Scientist: An arginine stands out at this site on phosphoglycerate mutase from Micromonosporaceae, sitting on a strand where both chains of our antibody Fv meet it.

The target is: MLVSCQEPKARQTLEPAGHVFTDARFNEVARNEPYHGDFRARRSAYLAGADHPGWEPREQVAARFDAGISHWHLRAATRPLVVATHGMAMTLWLADAINLADPPGFWDDIRLPDLFEVNLASRTADRVVSTLLFQSP

The starting design is: VH: EVQLVESGAEVVKPGASVKMSCKASGYTFTKYFMHWIKQTPGQGLEWIGAINTKSGRTSYTQKFKVKATLTSDKSSSTAYMQLSSLTSEDSAVYFCARHPQYSNPSLDYWGQGTSVTVSS VL: DIVMTQSPASLTVSLGQRATISCRASKSLYKYRTNLLHWYQQRPGQPPKLLIYLASNLESGVPARFNGSGSGTDFTLNIHPVEEEDAATYYCQHSRKFPLTFGSGTKLEIK

This is the structural model for those sequences.
Amino acid sequence: MLVSCQEPKARQTLEPAGHVFTDARFNEVARNEPYHGDFRARRSAYLAGADHPGWEPREQVAARFDAGISHWHLRAATRPLVVATHGMAMTLWLADAINLADPPGFWDDIRLPDLFEVNLASRTADRVVSTLLFQSP
Amino acid sequence: EVQLVESGAEVVKPGASVKMSCKASGYTFTKYFMHWIKQTPGQGLEWIGAINTKSGRTSYTQKFKVKATLTSDKSSSTAYMQLSSLTSEDSAVYFCARHPQYSNPSLDYWGQGTSVTVSS
Amino acid sequence: DIVMTQSPASLTVSLGQRATISCRASKSLYKYRTNLLHWYQQRPGQPPKLLIYLASNLESGVPARFNGSGSGTDFTLNIHPVEEEDAATYYCQHSRKFPLTFGSGTKLEIK
Repeated sequence: MLVSCQEPKARQTLEPAGHVFTDARFNEVARNEPYHGDFRARRSAYLAGADHPGWEPREQVAARFDAGISHWHLRAATRPLVVATHGMAMTLWLADAINLADPPGFWDDIRLPDLFEVNLASRTADRVVSTLLFQSP
Repeated sequence: EVQLVESGAEVVKPGASVKMSCKASGYTFTKYFMHWIKQTPGQGLEWIGAINTKSGRTSYTQKFKVKATLTSDKSSSTAYMQLSSLTSEDSAVYFCARHPQYSNPSLDYWGQGTSVTVSS
Repeated sequence: DIVMTQSPASLTVSLGQRATISCRASKSLYKYRTNLLHWYQQRPGQPPKLLIYLASNLESGVPARFNGSGSGTDFTLNIHPVEEEDAATYYCQHSRKFPLTFGSGTKLEIK
């Protein structure tokens, strides 16, 4: 089951693997961001709990992302669910879903592109390493 | 094997500061958070806070935000806790304990504890 | 903060019998079909040791006579059959949110 946020780049990342559904619940944090200054510092502070005028409340981001996960997890049944999304929104969801101890630290560690396997039964997120892909014919 | 070895017992006067250590071995230090837990004699366990050993970021229970300072040193695989302005209420055993990065915090390994006695 | 309430504060159990320890959370710990509740054993003069994570999963090396159950706000640690080495204080801990909090502990004595 392949689902993407509404941004075309995110959908295009998944399209080679099959049909991609879209869901606005996986969109990035809605925010007013000045086109100057230290974007990473402002984003890191927001993930740590700072309130910025014109930014989506963190609880709302986590809740809509969670609703999206629950909806598509049910539709996927026994199939794996793959979601293409954005770093801050995913971090806020994981912070709630697994109780991340350092959401800004997790966000700082995200690579572009990156892939995480989330195990809700064990409450872990693991970066998928591509070692097996390089070893397989 | 995993080991968390804490520094030795401290006997200190009221108003002083103490800095204790927790040296990790047998695993990759920066793949785990380090937590600190207070145990008062005959009483329960209180979570003080945690440090992300990779980033250096800290979090604290509100009660301990002024009392405790958590630091770590990646090169020596050692976490530290400093307690300031000590009173008799700070007399306790202090444990370090770890949990893996990117996981729900269950504390899967604990140090042996550092006893702090504040006496006049 | 989530308040963790343990009962009883202490109990005495005959060798080979069942010990039952209760833990109650002030807020539901259930999410995505698992419960964010852990159990620790602290023998006299030793640090706490993780016994059970996520309510019902035995930590590696923990004997099968330990069993965790419950969901939502009410959790139980059962020890059956009780052995001499089980004399300890037992703590529950939630990991639903920060700060992490512990129950007040239950002291188990063997007679």

Colleague: That is target Arg123. Numbering is sequential along each chain; HC and LC mark the binder's heavy and light chains, and unprefixed residues are the target's. Every structure and outcome here is a computed prediction, with no binding measured.

Scientist: What does the first step, HC S103W, do?

Colleague: HC Ser103, in CDR-H3, rests against Thr124. The substitution is predicted to be severely damaging, so the start remains the running best. No reliable pose emerges, perhaps because tryptophan is too bulky to fit beside the target strand.

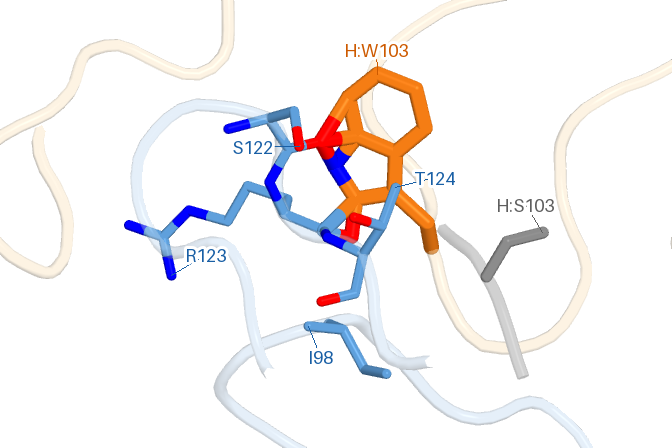
HC S103W, with the old side chain gray, the new one orange, and target Ile98, Ser122, Arg123 and Thr124 blue. These views use one predicted model apiece and draw its polar contacts as dashes; the description keeps to bonds found in a majority of the models.

Scientist: And HC Q101L, in the same loop?

Colleague: HC Gln101 has no consistent target contact. The modelled interface improves, and this becomes the running best. Leucine only grazes Leu100, but Asn99 gains contacts with HC Asn104, LC Lys31 and LC Leu36, while some to Asp102 and Ile98 disappear. A nonpolar side chain may settle the loop differently.

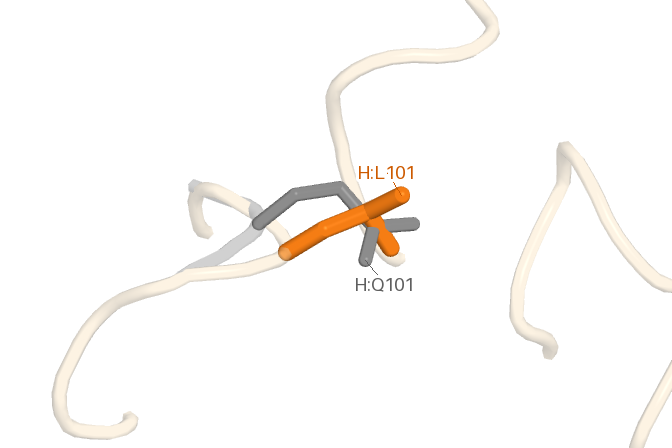
HC Q101L, with no target residue near enough to draw.

Scientist: What about HC F33T/N104P?

Colleague: HC Phe33, in CDR-H1, lies against Ala101 and Asp102. HC Asn104 makes backbone hydrogen bonds with Ile98 and Arg123 and also bonds to Asn99. The pair is far inferior by the score and is dropped. Its placement is uncertain. Proline lacks an amide hydrogen and could disrupt the backbone pairing, though neither substitution is isolated.

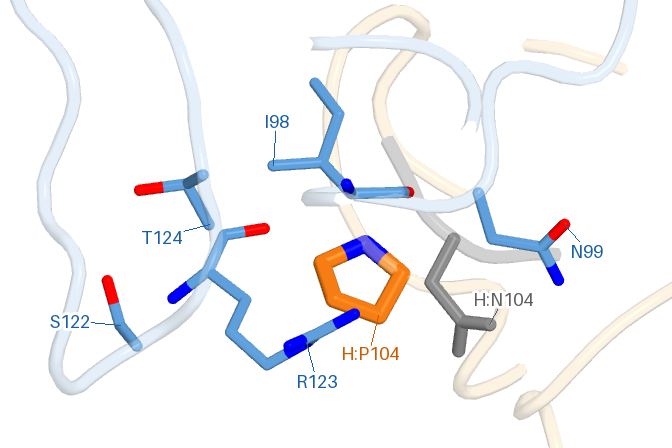
HC N104P beside target Ile98, Asn99 and Arg123.

Scientist: How does HC F33V fare with LC R33Y/F98V?

Colleague: HC Phe33 touches Ala101 and Asp102, LC Phe98 in CDR-L3 also touches Ala101, and LC Arg33 in CDR-L1 hydrogen-bonds to Ser70. The modelled interaction gets much weaker, and none is kept. With no dependable pose, I can only suggest that shrinking both aromatic side chains leaves Ala101 poorly covered.

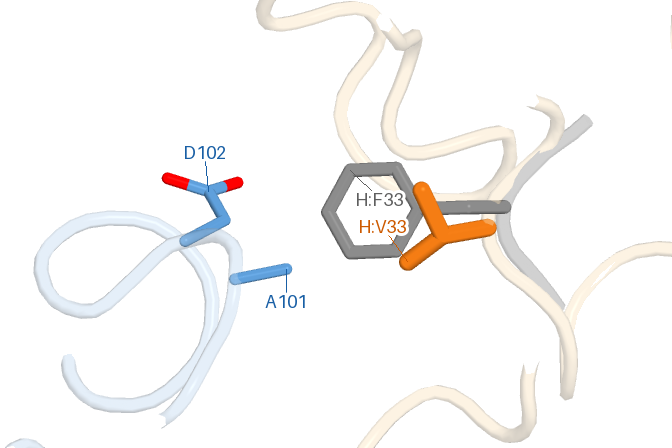
HC F33V beside target Ala101 and Asp102.

Scientist: What happens with HC F33Y/R57V/Y102R?

Colleague: HC Phe33 covers the same patch, while HC Arg57 in CDR-H2 forms a salt bridge with Asp102 and touches Pro104. HC Tyr102 nestles against Phe106, Phe116 and Ala125, hydrogen-bonds to Asp109 and pairs with the Ala125 backbone. This variant is predicted to bind far more weakly and is discarded. It has no trustworthy pose; placing a charge in the tyrosine's largely nonpolar niche is one plausible cause.

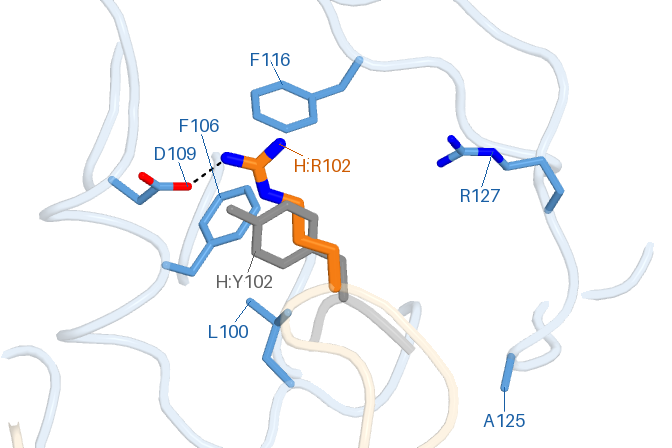
HC Y102R among target Phe106, Asp109, Phe116 and Ala125.

Scientist: And HC R57N with LC L54T?

Colleague: HC Arg57 meets Asp102 and Pro104, and LC Leu54, in CDR-L2, leans on Ser122 and Arg123. The modelled interface deteriorates sharply, so the running best stands. The binder cannot be placed confidently. Threonine may cover the strand less well than leucine, but the two effects cannot be separated.

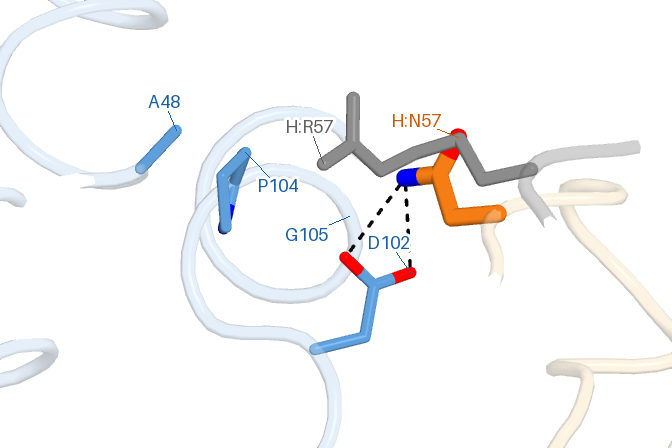
HC R57N near target Asp102, Pro104 and Gly105.

Scientist: What of HC T53P/R57G with LC L36V?

Colleague: HC Thr53 has no stable contact, HC Arg57 still bridges to Asp102, and LC Leu36 in CDR-L1 touches Asn99 and Arg123. The combination is predicted to be advantageous and is carried forward. Glycine only brushes Asp102, proline makes no steady contact, and valine keeps Arg123. HC Ser55 regains a hydrogen bond to Asp102, HC Asn52 packs there, and HC Tyr102 trades Phe116 for Leu100, while HC Asn104 loses bonds to Ile98 and Asn99. A reshaped CDR-H2 may compensate for the missing salt bridge.

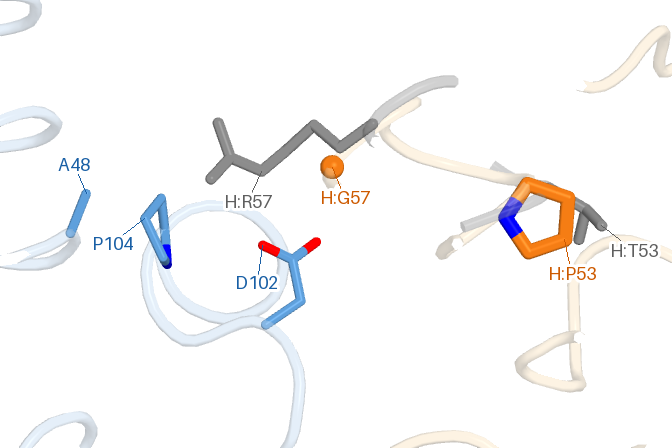
HC T53P/R57G with target Ala48, Asp102 and Pro104.

Scientist: How about HC S59P with LC Y32F/L54Y?

Colleague: HC Ser59 skims Ala101, and LC Leu54 touches Ser122. LC Tyr32 hydrogen-bonds to Asp66 while lying against Ala97, Leu120 and Arg123. This step is greatly inferior by the score and is set aside. No pose is convincing. Losing the hydroxyl that reaches Asp66 could matter, as could the proline or the bulkier LC Tyr54.

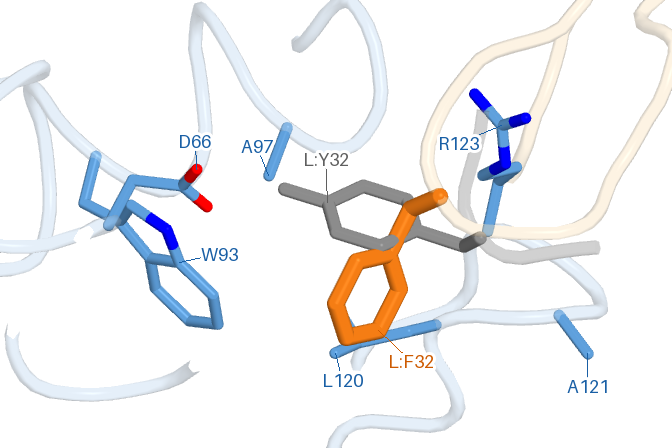
LC Y32F, overlaid on the earlier design's pose, near target Asp66, Ala97, Leu120 and Arg123.

Scientist: What follows from HC N52H/P105E with LC S95V?

Colleague: HC Asn52 hydrogen-bonds to Asp102. HC Pro105 sits against Asn99, to which the backbone of LC Ser95 bonds. The modelled interaction gets far weaker, leaving the running best unchanged. The new contacts are unclear, but disturbing the partners of both Asn99 and Asp102 may loosen the hold on that target loop.

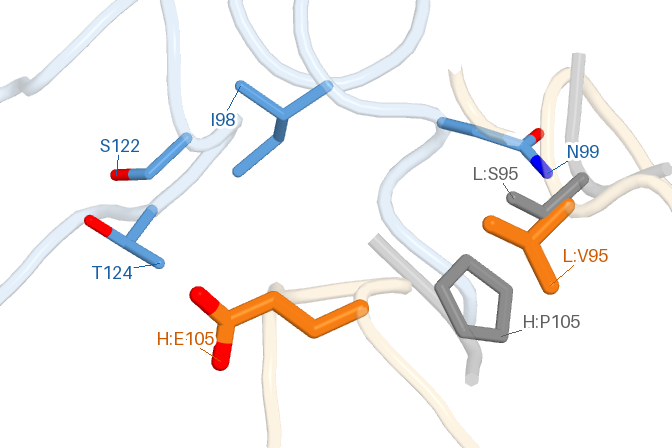
HC P105E and LC S95V, overlaid on the earlier design's pose, near target Ile98, Asn99 and Thr124.

Scientist: And HC K54Y/P105M?

Colleague: HC Lys54 makes a salt bridge with Asp109, though close to the like-charged Arg127, and HC Pro105 touches Asn99. The pair is predicted to be highly damaging and is not retained. Without a reliable pose, either the lost charge pairing or a less rigid CDR-H3 remains a possible explanation.

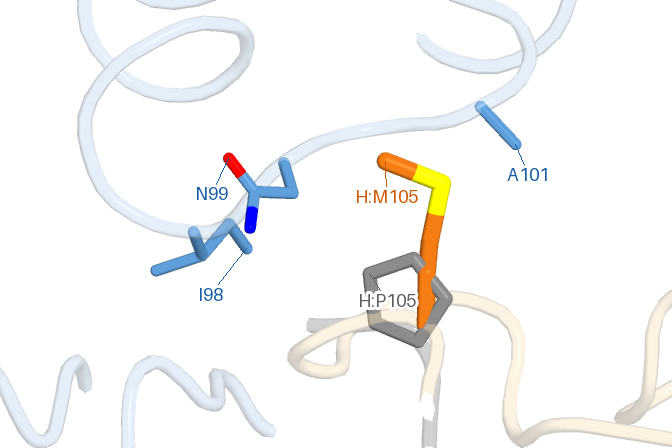
HC P105M beside target Ile98, Asn99 and Ala101.

Scientist: What does HC S106R with LC R33N do?

Colleague: Neither HC Ser106 nor LC Arg33 consistently touches the target in the running best. The variant is superior by the score and takes its place. The new arginine just reaches Ser122, and the asparagine has no steady partner, so the contacts do not explain the gain.

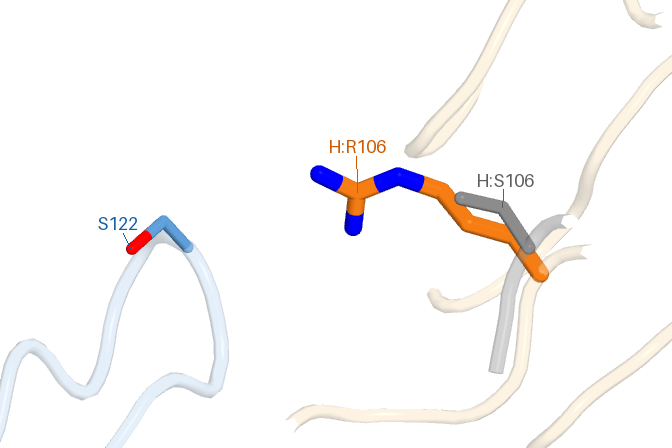
HC S106R beside target Ser122.

Scientist: And HC F33A/P100R?

Colleague: HC Phe33 still lies on Ala101 and Asp102, whereas HC Pro100, in CDR-H3, has no regular contact. This design is predicted to bind more tightly and becomes the running best. Alanine gives up the ring's contacts, while arginine forms a salt bridge with Asp126. That bridge may contribute, although it is not tested alone. The ring is dispensable in this setting, so its loss need not explain the earlier setbacks.

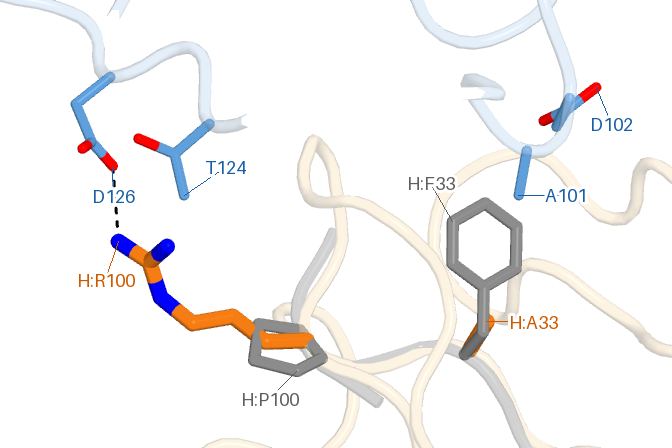
HC F33A/P100R with target Ala101, Asp102, Thr124 and Asp126.

Scientist: How does HC S55V with LC Y32M fare?

Colleague: HC Ser55 hydrogen-bonds to Asp102, and LC Tyr32 to Asp66, with its ring against Ala97, Leu120 and Arg123. The modelled interface deteriorates greatly, and both are dropped. Valine touches Gly105 instead; methionine keeps Ala97 and Arg123 but misses Asp66 and Leu120. LC Lys31 shifts from Asp66 to Asp96, and LC Thr34 loses hydrogen bonds to Ala121 and Arg123. Removing hydroxyls that serve aspartates probably costs more than the new contacts return.

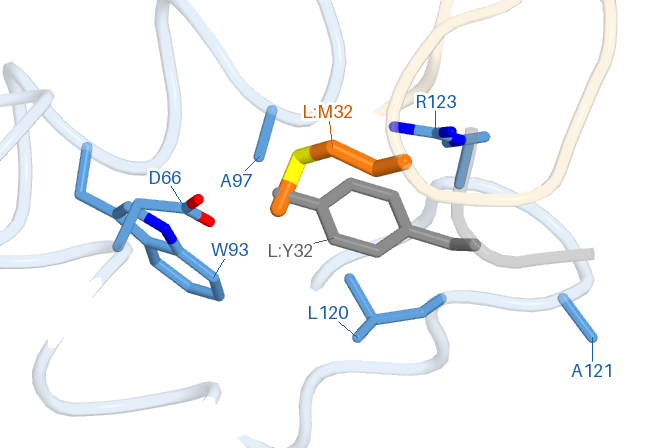
LC Y32M among target Asp66, Ala97, Leu120 and Arg123.

Scientist: What about LC S95R/L100N, in CDR-L3?

Colleague: LC Ser95 bonds to Asn99 through its backbone, and LC Leu100 hardly reaches that residue. The modelled interaction gets weaker, so neither is kept. The new asparagine bonds to Asn99 and LC Arg96 to the Asp96 backbone, but LC Arg95 only grazes Asn99. HC Pro105 loses Asn99 and HC Asn104 its bond to Ile98, suggesting that CDR-H3 is nudged aside.

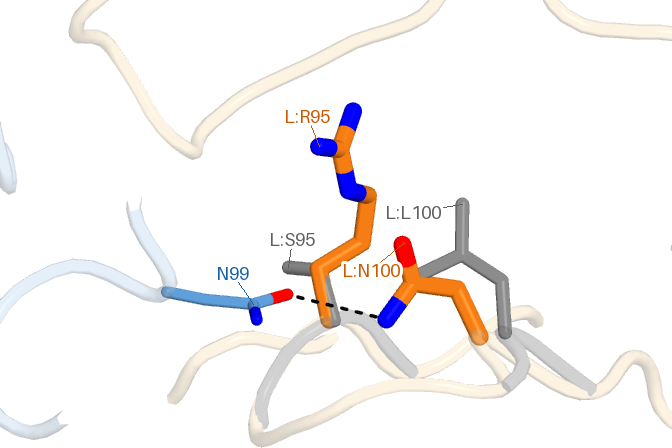
LC S95R/L100N beside target Asn99.

Scientist: Which design is best overall?

Colleague: The one carrying HC F33A/T53P/R57G/P100R/Q101L/S106R and LC R33N/L36V. It is far superior to the start by the score, and its interface is confidently predicted.

Its sequence is: VH: EVQLVESGAEVVKPGASVKMSCKASGYTFTKYAMHWIKQTPGQGLEWIGAINPKSGGTSYTQKFKVKATLTSDKSSSTAYMQLSSLTSEDSAVYFCARHRLYSNPRLDYWGQGTSVTVSS VL: DIVMTQSPASLTVSLGQRATISCRASKSLYKYNTNVLHWYQQRPGQPPKLLIYLASNLESGVPARFNGSGSGTDFTLNIHPVEEEDAATYYCQHSRKFPLTFGSGTKLEIK

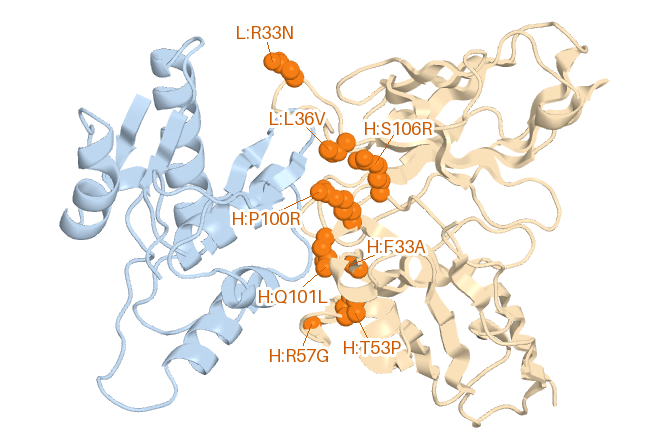
The whole final complex, with the target pale blue, the binder pale orange and side chains that differ from the start as orange spheres.

Scientist: So what does this target want from a binder?

Colleague: The predictions favor tyrosines at HC 102 and LC 32, each laying its ring on nonpolar surface and hydrogen-bonding to an aspartate, Asp109 and Asp66 respectively. They favor positive partners for acidic residues: HC Arg100 for Asp126, HC Lys54 for Asp109 and LC Lys31 for Asp66. For Asp102, the small polar HC Asn52 and HC Ser55 appear sufficient. CDR-H3 pairs its backbone with Arg123 and Ala125, LC Thr34, LC Val36 and LC Leu54 cover Ala121 through Arg123, and HC Pro105, LC Ser95 and LC Phe98 surround Asn99.

They disfavor tryptophan at HC 103. Less certainly, because those substitutions come in groups, they also disfavor proline at HC 104, replacing either tyrosine, and disturbing LC Leu54 or the residues around Asn99.